# Fitting a minibinder to a SET domain-containing protein

How can a small helical protein cover a greasy surface while accommodating the charges within it? This site on a SET domain-containing protein mixes aromatic and aliphatic side chains with aspartates, an arginine and exposed loop backbone. Burying hydrocarbon is generally favorable, but polar groups that lose their water need new partners.

Target sequence: MLLTNTKIGPSKINGIGLFANQFIPKGTVIWKFHSGFDIKIDKNELAKLPETTKECFLKYAYLNPDTNKYILCLDDARFFNHSDDPNCIDETPEEENEGITFAARDIQQGEELTSDYRKYDADYDYKMSIP

Starting binder: GFDIAREKAELLAEFFAIMREATDSESPEALVRRLDANRRKTAVLAGKIMAPNATDEELAGAYDDPARWQEIIDAYMEMERRQ

Structure prediction before any mutation:
């Protein structure tokens, strides 16, 4: 669940991106997994979806390498784009099994919010291979 | 009470239908506008979940329940048939 003011729009990185809609000080929690809101399913539950639905789900979900569960953000956080030099840091507290995203530096209103998918998404190579 | 699993299923099915219909010729701006109603409904759901009087029982993750996940599947199948 996103915890800061954001907006979506055209991205210079890829397709639709997520943007700061306020000043975000370094260390601010931007996104945190919420079990009552976000989607978490295993491979058996994913397999129940029609094939075209699975393709779309996998495009916007990430695969947690420690739990082997798919996470789909229900809000605009699903539009976080990858960067090799991201302005957000992702961590997975042991007690929660799922992640928190926070500002790695001060982020100005209008900047695109980005993360390093390699830190949390076991499907990184797949996503980089599709258009 | 409200039914979080059903609301999530409807929002998710609507999102997938919009993103499936998107073509390479659609601008990102046009697609963002198509998502506007879905994003507003999602914000309303988020507000219900974050409300000070919401209980953990009201917020329990319903997608772990097989019947609730079947509702998500059924909602998407219905959206697909309309396409």
């Amino acid at each position: 669940m996103l915890l800061t003011n954001t907006k979506i729009g055209p991205s210079k990185i890829n397709g639709i991106g997520l943007f700061a809609n306020q000043f975000i000080p370094k260390g601010t929690v931007i996104w945190k997994f919420h079990s009552g809101f976000d989607i978490k399913i295993d491979k058996n539950e994913l397999a129940k979806l029609p094939e075209t639905t699975k393709e779309c789900f996998l495009k916007y979900a990430y695969l947690n390498p420690d739990t082997n569960k798919y996470i789909l953000c229900l809000d605009d956080a699903r539009f976080f784009n990858h960067s090799d030099d991201p302005n957000c840091i992702d961590e997975t507290p042991e007690e929660e099994n799922e992640g928190i995203t926070f500002a790695a530096r001060d982020i100005q209103q209008g900047e695109e919010l980005t993360s390093d998918y390699r830190k949390y998404d076991a499907d990184y190579d797949y996503k980089m291979s599709i258009p | 009470g409200f039914d979080i699993a059903r609301e999530k299923a409807e929002l998710l099915a609507e999102f997938f239908a919009i993103m499936r219909e998107a073509t390479d010729s659609e601008s990102p701006e046009a697609l963002v506008r198509r998502l506007d109603a879905n994003r507003r409904k999602t914000a309303v759901l988020a507000g219900k979940i974050m409300a000070p009087n919401a209980t953990d029982e009201e917020l329990a993750g319903a997608y772990d329940d097989p019947a609730r996940w079947q509702e998500i599947i059924d909602a998407y199948m219905e959206m697909e048939r309309r396409q």

All structures and effects here are a computational model's expectations, not measurements, and real binding may differ. Each mutant makes one or two swaps in the binder and is compared with the parent, the best design so far.

## Mutant 1: K8R/M50R

How does K8R/M50R change predicted affinity for the target?

Result: It probably leaves it unchanged. In binder helix 1, R8 keeps lysine's contacts with target F37 and L74, reaches I39 and hydrogen-bonds to the S35 backbone. In helix 2, R50 meets target M1 as methionine does. The added contacts bring no net benefit, and the parent stays.

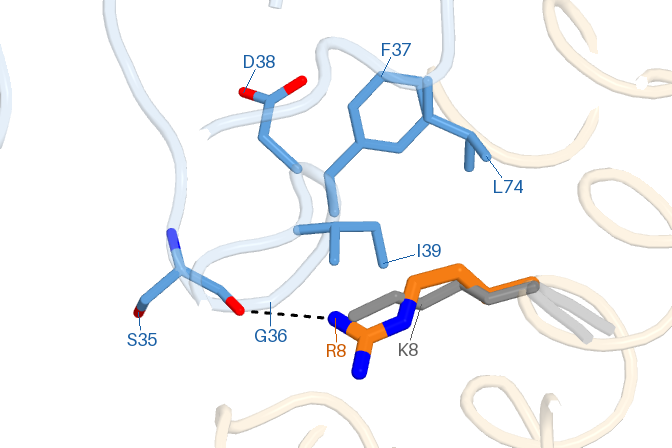
K8R, old side chain gray and new orange, with target S35 through I39 and L74 in blue. In every panel, a dashed line is a polar contact in that particular model; only those that persist from model to model count as bonds in the text.

## Mutant 2: K8R/F16L

Is K8R/F16L worth synthesizing for tighter binding?

Result: Likely yes, as it is predicted to bind better. Binder R8 adds target I39 and hydrogen bonds to the backbone of S35 and D38. Further along helix 1, L16 keeps target T53, C56 and F57 but gives up L72. Leucine may fit this helical surface more easily, though neither swap is tested alone. This mutant becomes the parent.

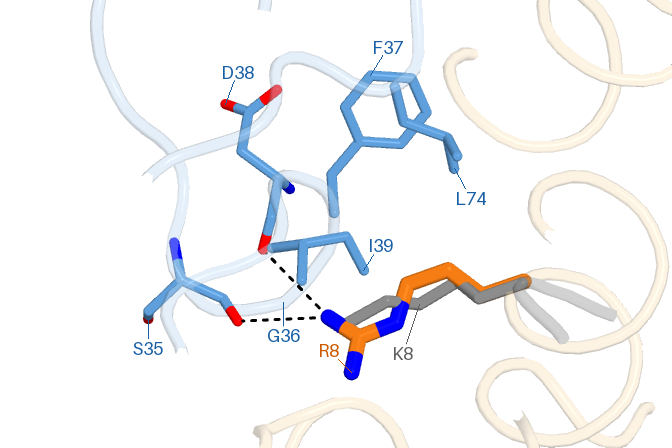
K8R with target S35, F37, D38, I39 and L74.

## Mutant 3: E29D

Is the binder expected to bind better with E29D?

Result: No, about the same. Either acidic side chain rests against target P10 from helix 2, so length seems unimportant. The parent keeps E29.

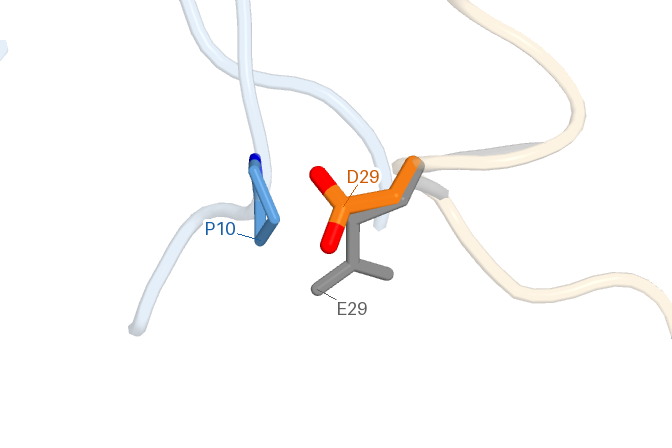
E29D beside target P10.

## Mutant 4: A46Q

What does A46Q do to modelled affinity?

Result: Probably nothing. The larger, polar glutamine in helix 2 touches the same target residues as alanine, M1 and F37, and finds no hydrogen bond partner on the target. The swap is dropped.

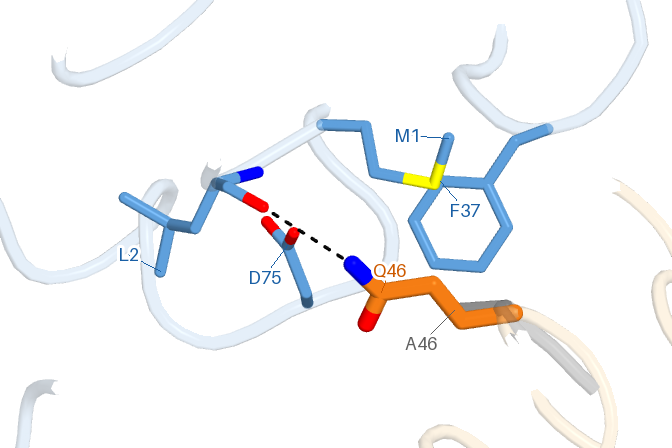
A46Q with target M1, L2, F37 and D75.

## Mutant 5: R39D/Y76F

Is R39D/Y76F worth making if tighter binding is the goal?

Result: No, it is predicted to bind worse. In helix 2, aspartate replaces a salt bridge to target D76 with two neighboring negative charges. In helix 4, removing tyrosine's hydroxyl costs a hydrogen bond to target T53. Repulsion is a plausible cause, but either swap could contribute. Neither is kept.

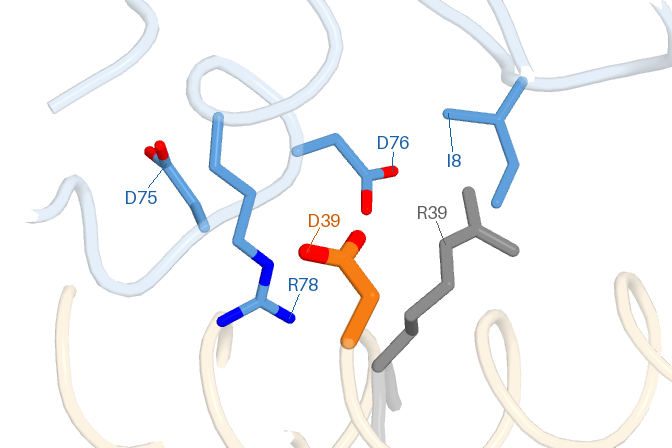
R39D with target I8, D75, D76 and R78.

## Mutant 6: I49V

Does I49V improve predicted binding?

Result: No, it stays about level. Although a carbon smaller, valine in helix 2 still reaches target M1, H34 and F37, which may explain the tolerance. The parent is unchanged.

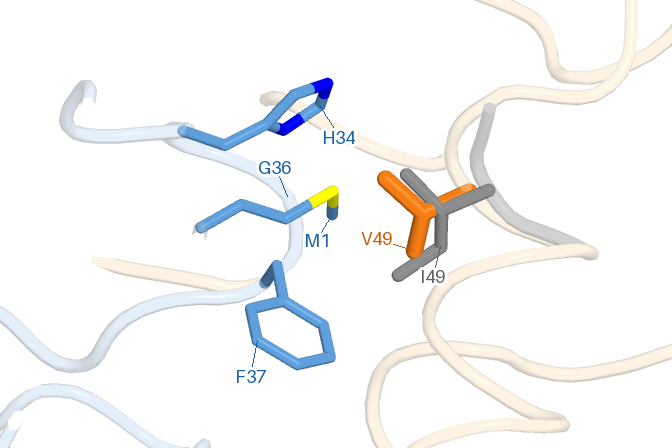
I49V with target M1, H34, G36 and F37.

## Mutant 7: P28I

How does P28I affect computed affinity?

Result: It probably makes no difference. Isoleucine in helix 2 retains proline's contacts with target P10 and G15 and adds I16, while binder L35 loses target F79. Gain and loss may cancel, and proline stays.

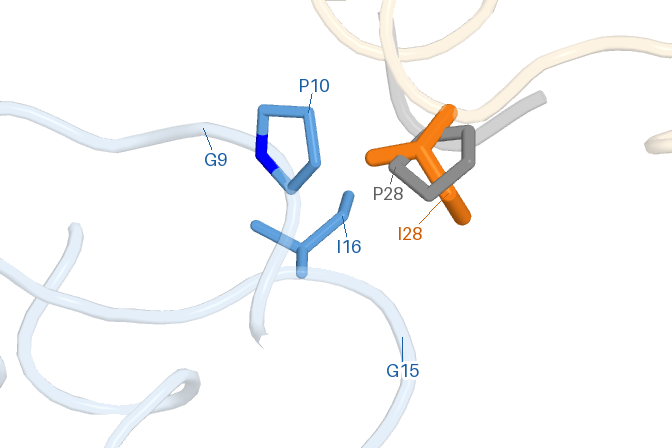
P28I with target G9, P10, G15 and I16.

## Mutant 8: R8F

Does R8F merit synthesis in a search for tighter binding?

Result: No, weaker binding is expected. Phenylalanine still touches target F37 and L74 but loses I39 and the backbone hydrogen bonds. Helix 2 also sheds contacts with target F37, D75 and F79, suggesting that the rigid ring disturbs its seating. The parent keeps R8.

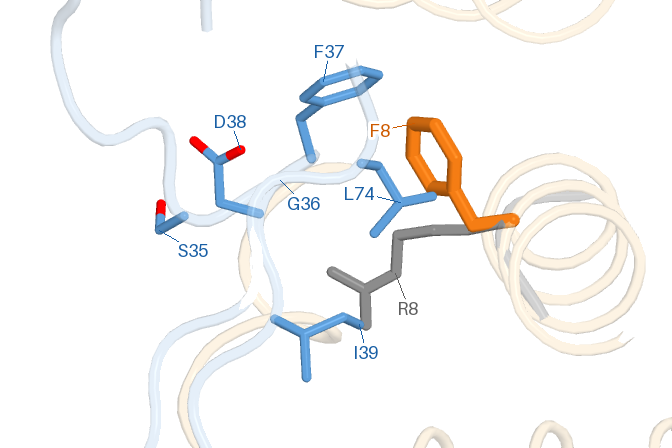
R8F with target S35 through I39 and L74.

## Mutant 9: L31A/R39M

Is the binder predicted to hold the target better with L31A/R39M?

Result: No, worse. In helix 2, A31 only grazes target I16, which leucine packs against. Binder M39 preserves contact with target I8 but cannot form the salt bridge to D76. This again hints that the positive charge matters, although the lost packing could also be responsible. Both swaps are dropped.

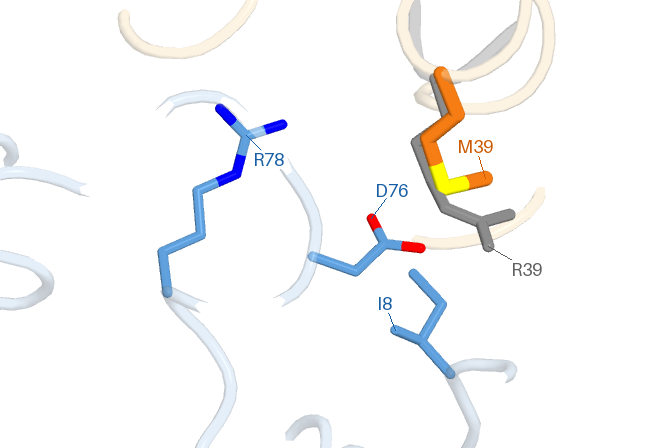
R39M with target I8, D76 and R78.

## Mutant 10: R8V

How does R8V change expected affinity?

Result: It probably leaves it where it is. Valine touches only target L74 and makes none of arginine's hydrogen bonds. Those bonds therefore look dispensable, and ring bulk becomes the likelier explanation for R8F. The parent stays.

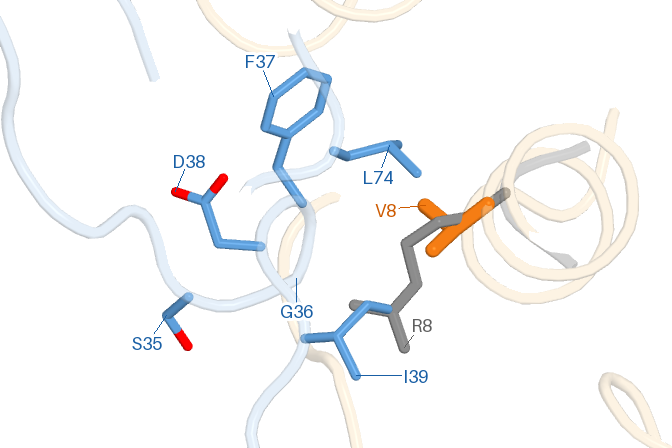
R8V with target F37, I39 and L74.

## Mutant 11: R8Y

Would R8Y be worth making to gain affinity?

Result: No, it is modelled to bind worse. Tyrosine keeps the packing with target F37, I39 and L74, and its hydrogen bonds go to the backbone of F37 and I39. Yet helix 2 loses the same contacts as with phenylalanine, so a ring here may cost more elsewhere than it earns locally. The swap is discarded.

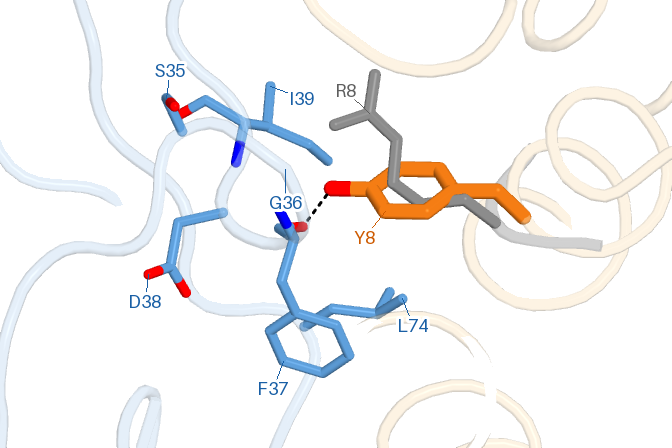
R8Y with target S35, F37, D38, I39 and L74.

## Mutant 12: N38W/Y76T

Does predicted binding improve with N38W/Y76T?

Result: No, it is far worse. In helix 2, tryptophan lies against target L74 and R78, where asparagine only brushes R78, but nearby binder T42 loses target F37, L74 and D75. In helix 4, T76 gives up tyrosine's hold on target P50 and T53. Crowding at one position and lost reach at the other may both contribute. Neither swap is kept.

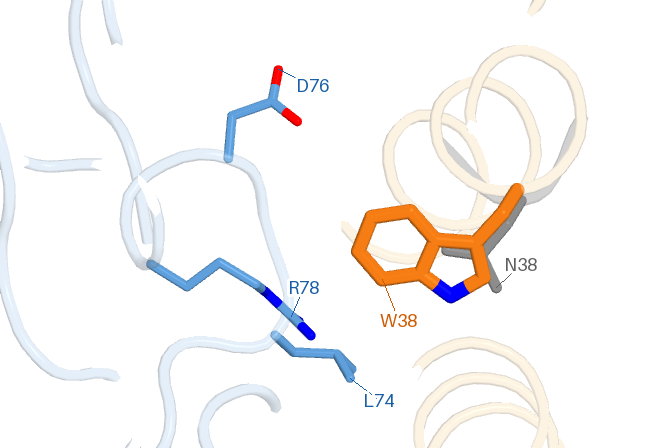
N38W with target L74, D76 and R78.

## Mutant 13: A62M

What does A62M do to predicted affinity?

Result: It probably raises it. Local contacts do not explain this: alanine in helix 3 touches target G36, whereas methionine has no lasting target contact. Elsewhere, binder L12 regains target L72, and in helix 4, Q70 and the P66 backbone gain hydrogen bonds to target N5. The benefit may come indirectly, from a shifted pose. This mutant becomes the parent.

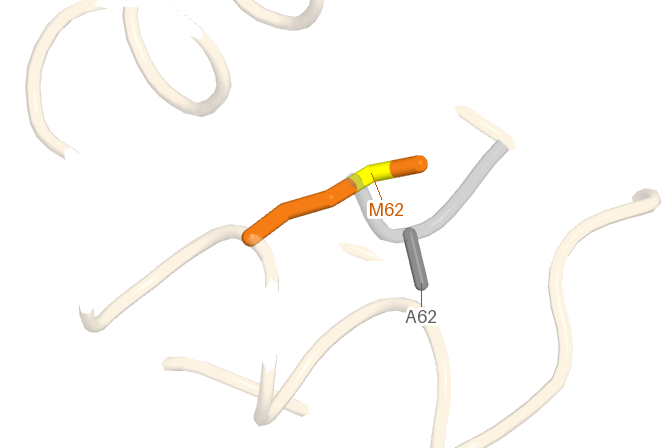
A62M, with the old binder laid onto the new pose and no target residue near enough to draw.

## Mutant 14: F15Y/I73V

Is F15Y/I73V worth synthesizing for a tighter grip?

Result: Probably not, as predicted binding looks unchanged. In helix 1, Y15 keeps target R78 but loses Y60 and F79. In helix 4, V73 keeps target L3 but loses T4. New contacts from binder M19 to target C56 and K59 may compensate. The parent stays.

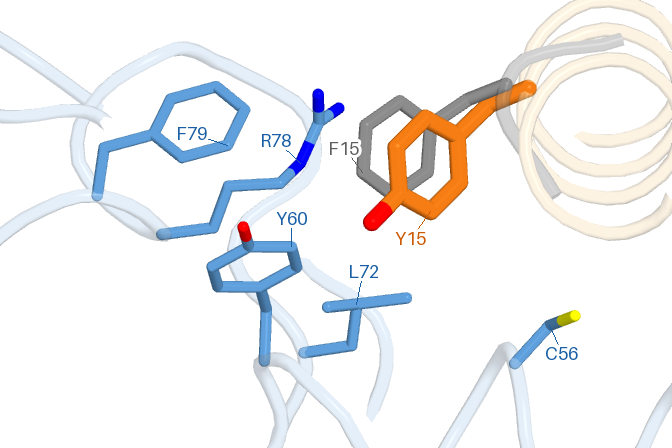
F15Y with target C56, Y60, L72, R78 and F79.

## Mutant 15: L12A

Is binding expected to be better with L12A?

Result: No, about the same. Alanine in helix 1 still touches target I39 but no longer reaches L72, so that contact seems to contribute little. The parent keeps L12.

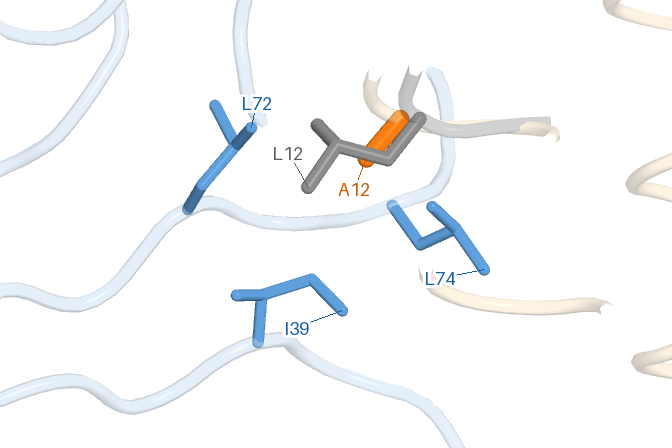
L12A with target I39, L72 and L74.

## Mutant 16: P66Q/I73K

How does P66Q/I73K change modelled affinity?

Result: It probably lowers it. In helix 4, positions 66 and 70 lose their hydrogen bonds to target N5. Binder K73 leaves target L3 and T4 for a salt bridge with E45, close to the like-charged K48. The helix appears to settle less favorably, though the swaps' effects cannot be separated. Neither is kept.

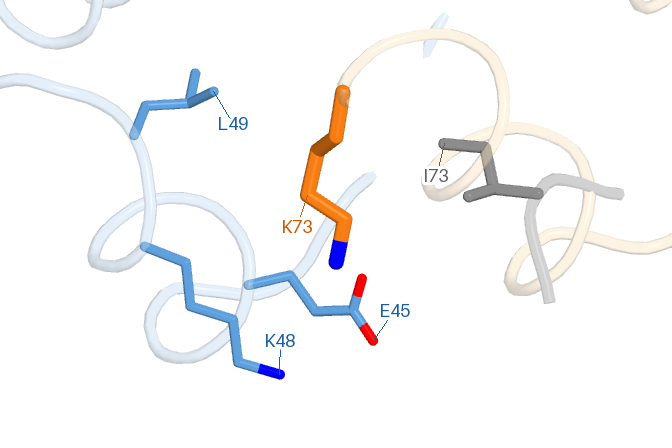
I73K with target E45, K48 and L49, the old binder laid onto the new pose.

## What this target wants from a binder

The best design is mutant 13, which carries K8R/F16L/A62M. It is predicted to bind far better than the starting binder, and its interface is modelled with confidence.

Final binder: GFDIARERAELLAEFLAIMREATDSESPEALVRRLDANRRKTAVLAGKIMAPNATDEELAGMYDDPARWQEIIDAYMEMERRQ

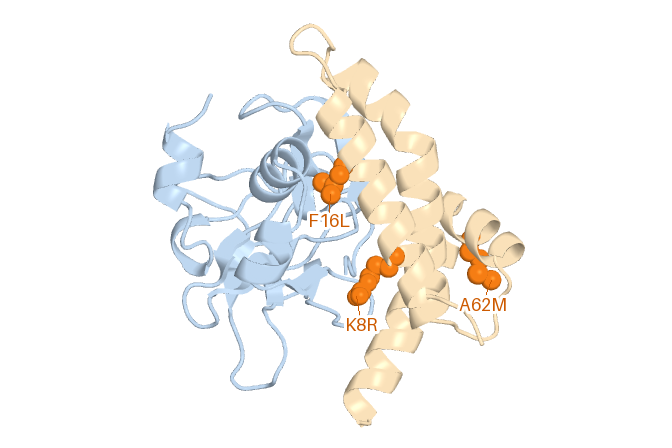
The final complex, target pale blue and binder pale orange, with the changed side chains as orange spheres.

The predictions favor a largely hydrophobic face on helices 1 and 2. Binder F15 covers target Y60 and F79, binder L16 meets target C56 and F57, and binder L31 and V32 cover target I16. Beside this face, they favor a positive side chain at binder position 39, opposite target D76, although that evidence comes from paired swaps. Binder position 8 accepts arginine or valine.

They also favor methionine at binder position 62, in a pose where helix 4 hydrogen-bonds to target N5 and lays its own I73, Y76 and M77 against target L3. Binder positions 12, 28, 29, 46 and 49 tolerate the swaps tried, without gain.

The predictions argue against phenylalanine or tyrosine at binder position 8. Less certainly, because these swaps come in pairs, they discourage removing the positive charge at 39, adding bulk at 38, shrinking 31 or 76, and replacing P66 or putting lysine at 73.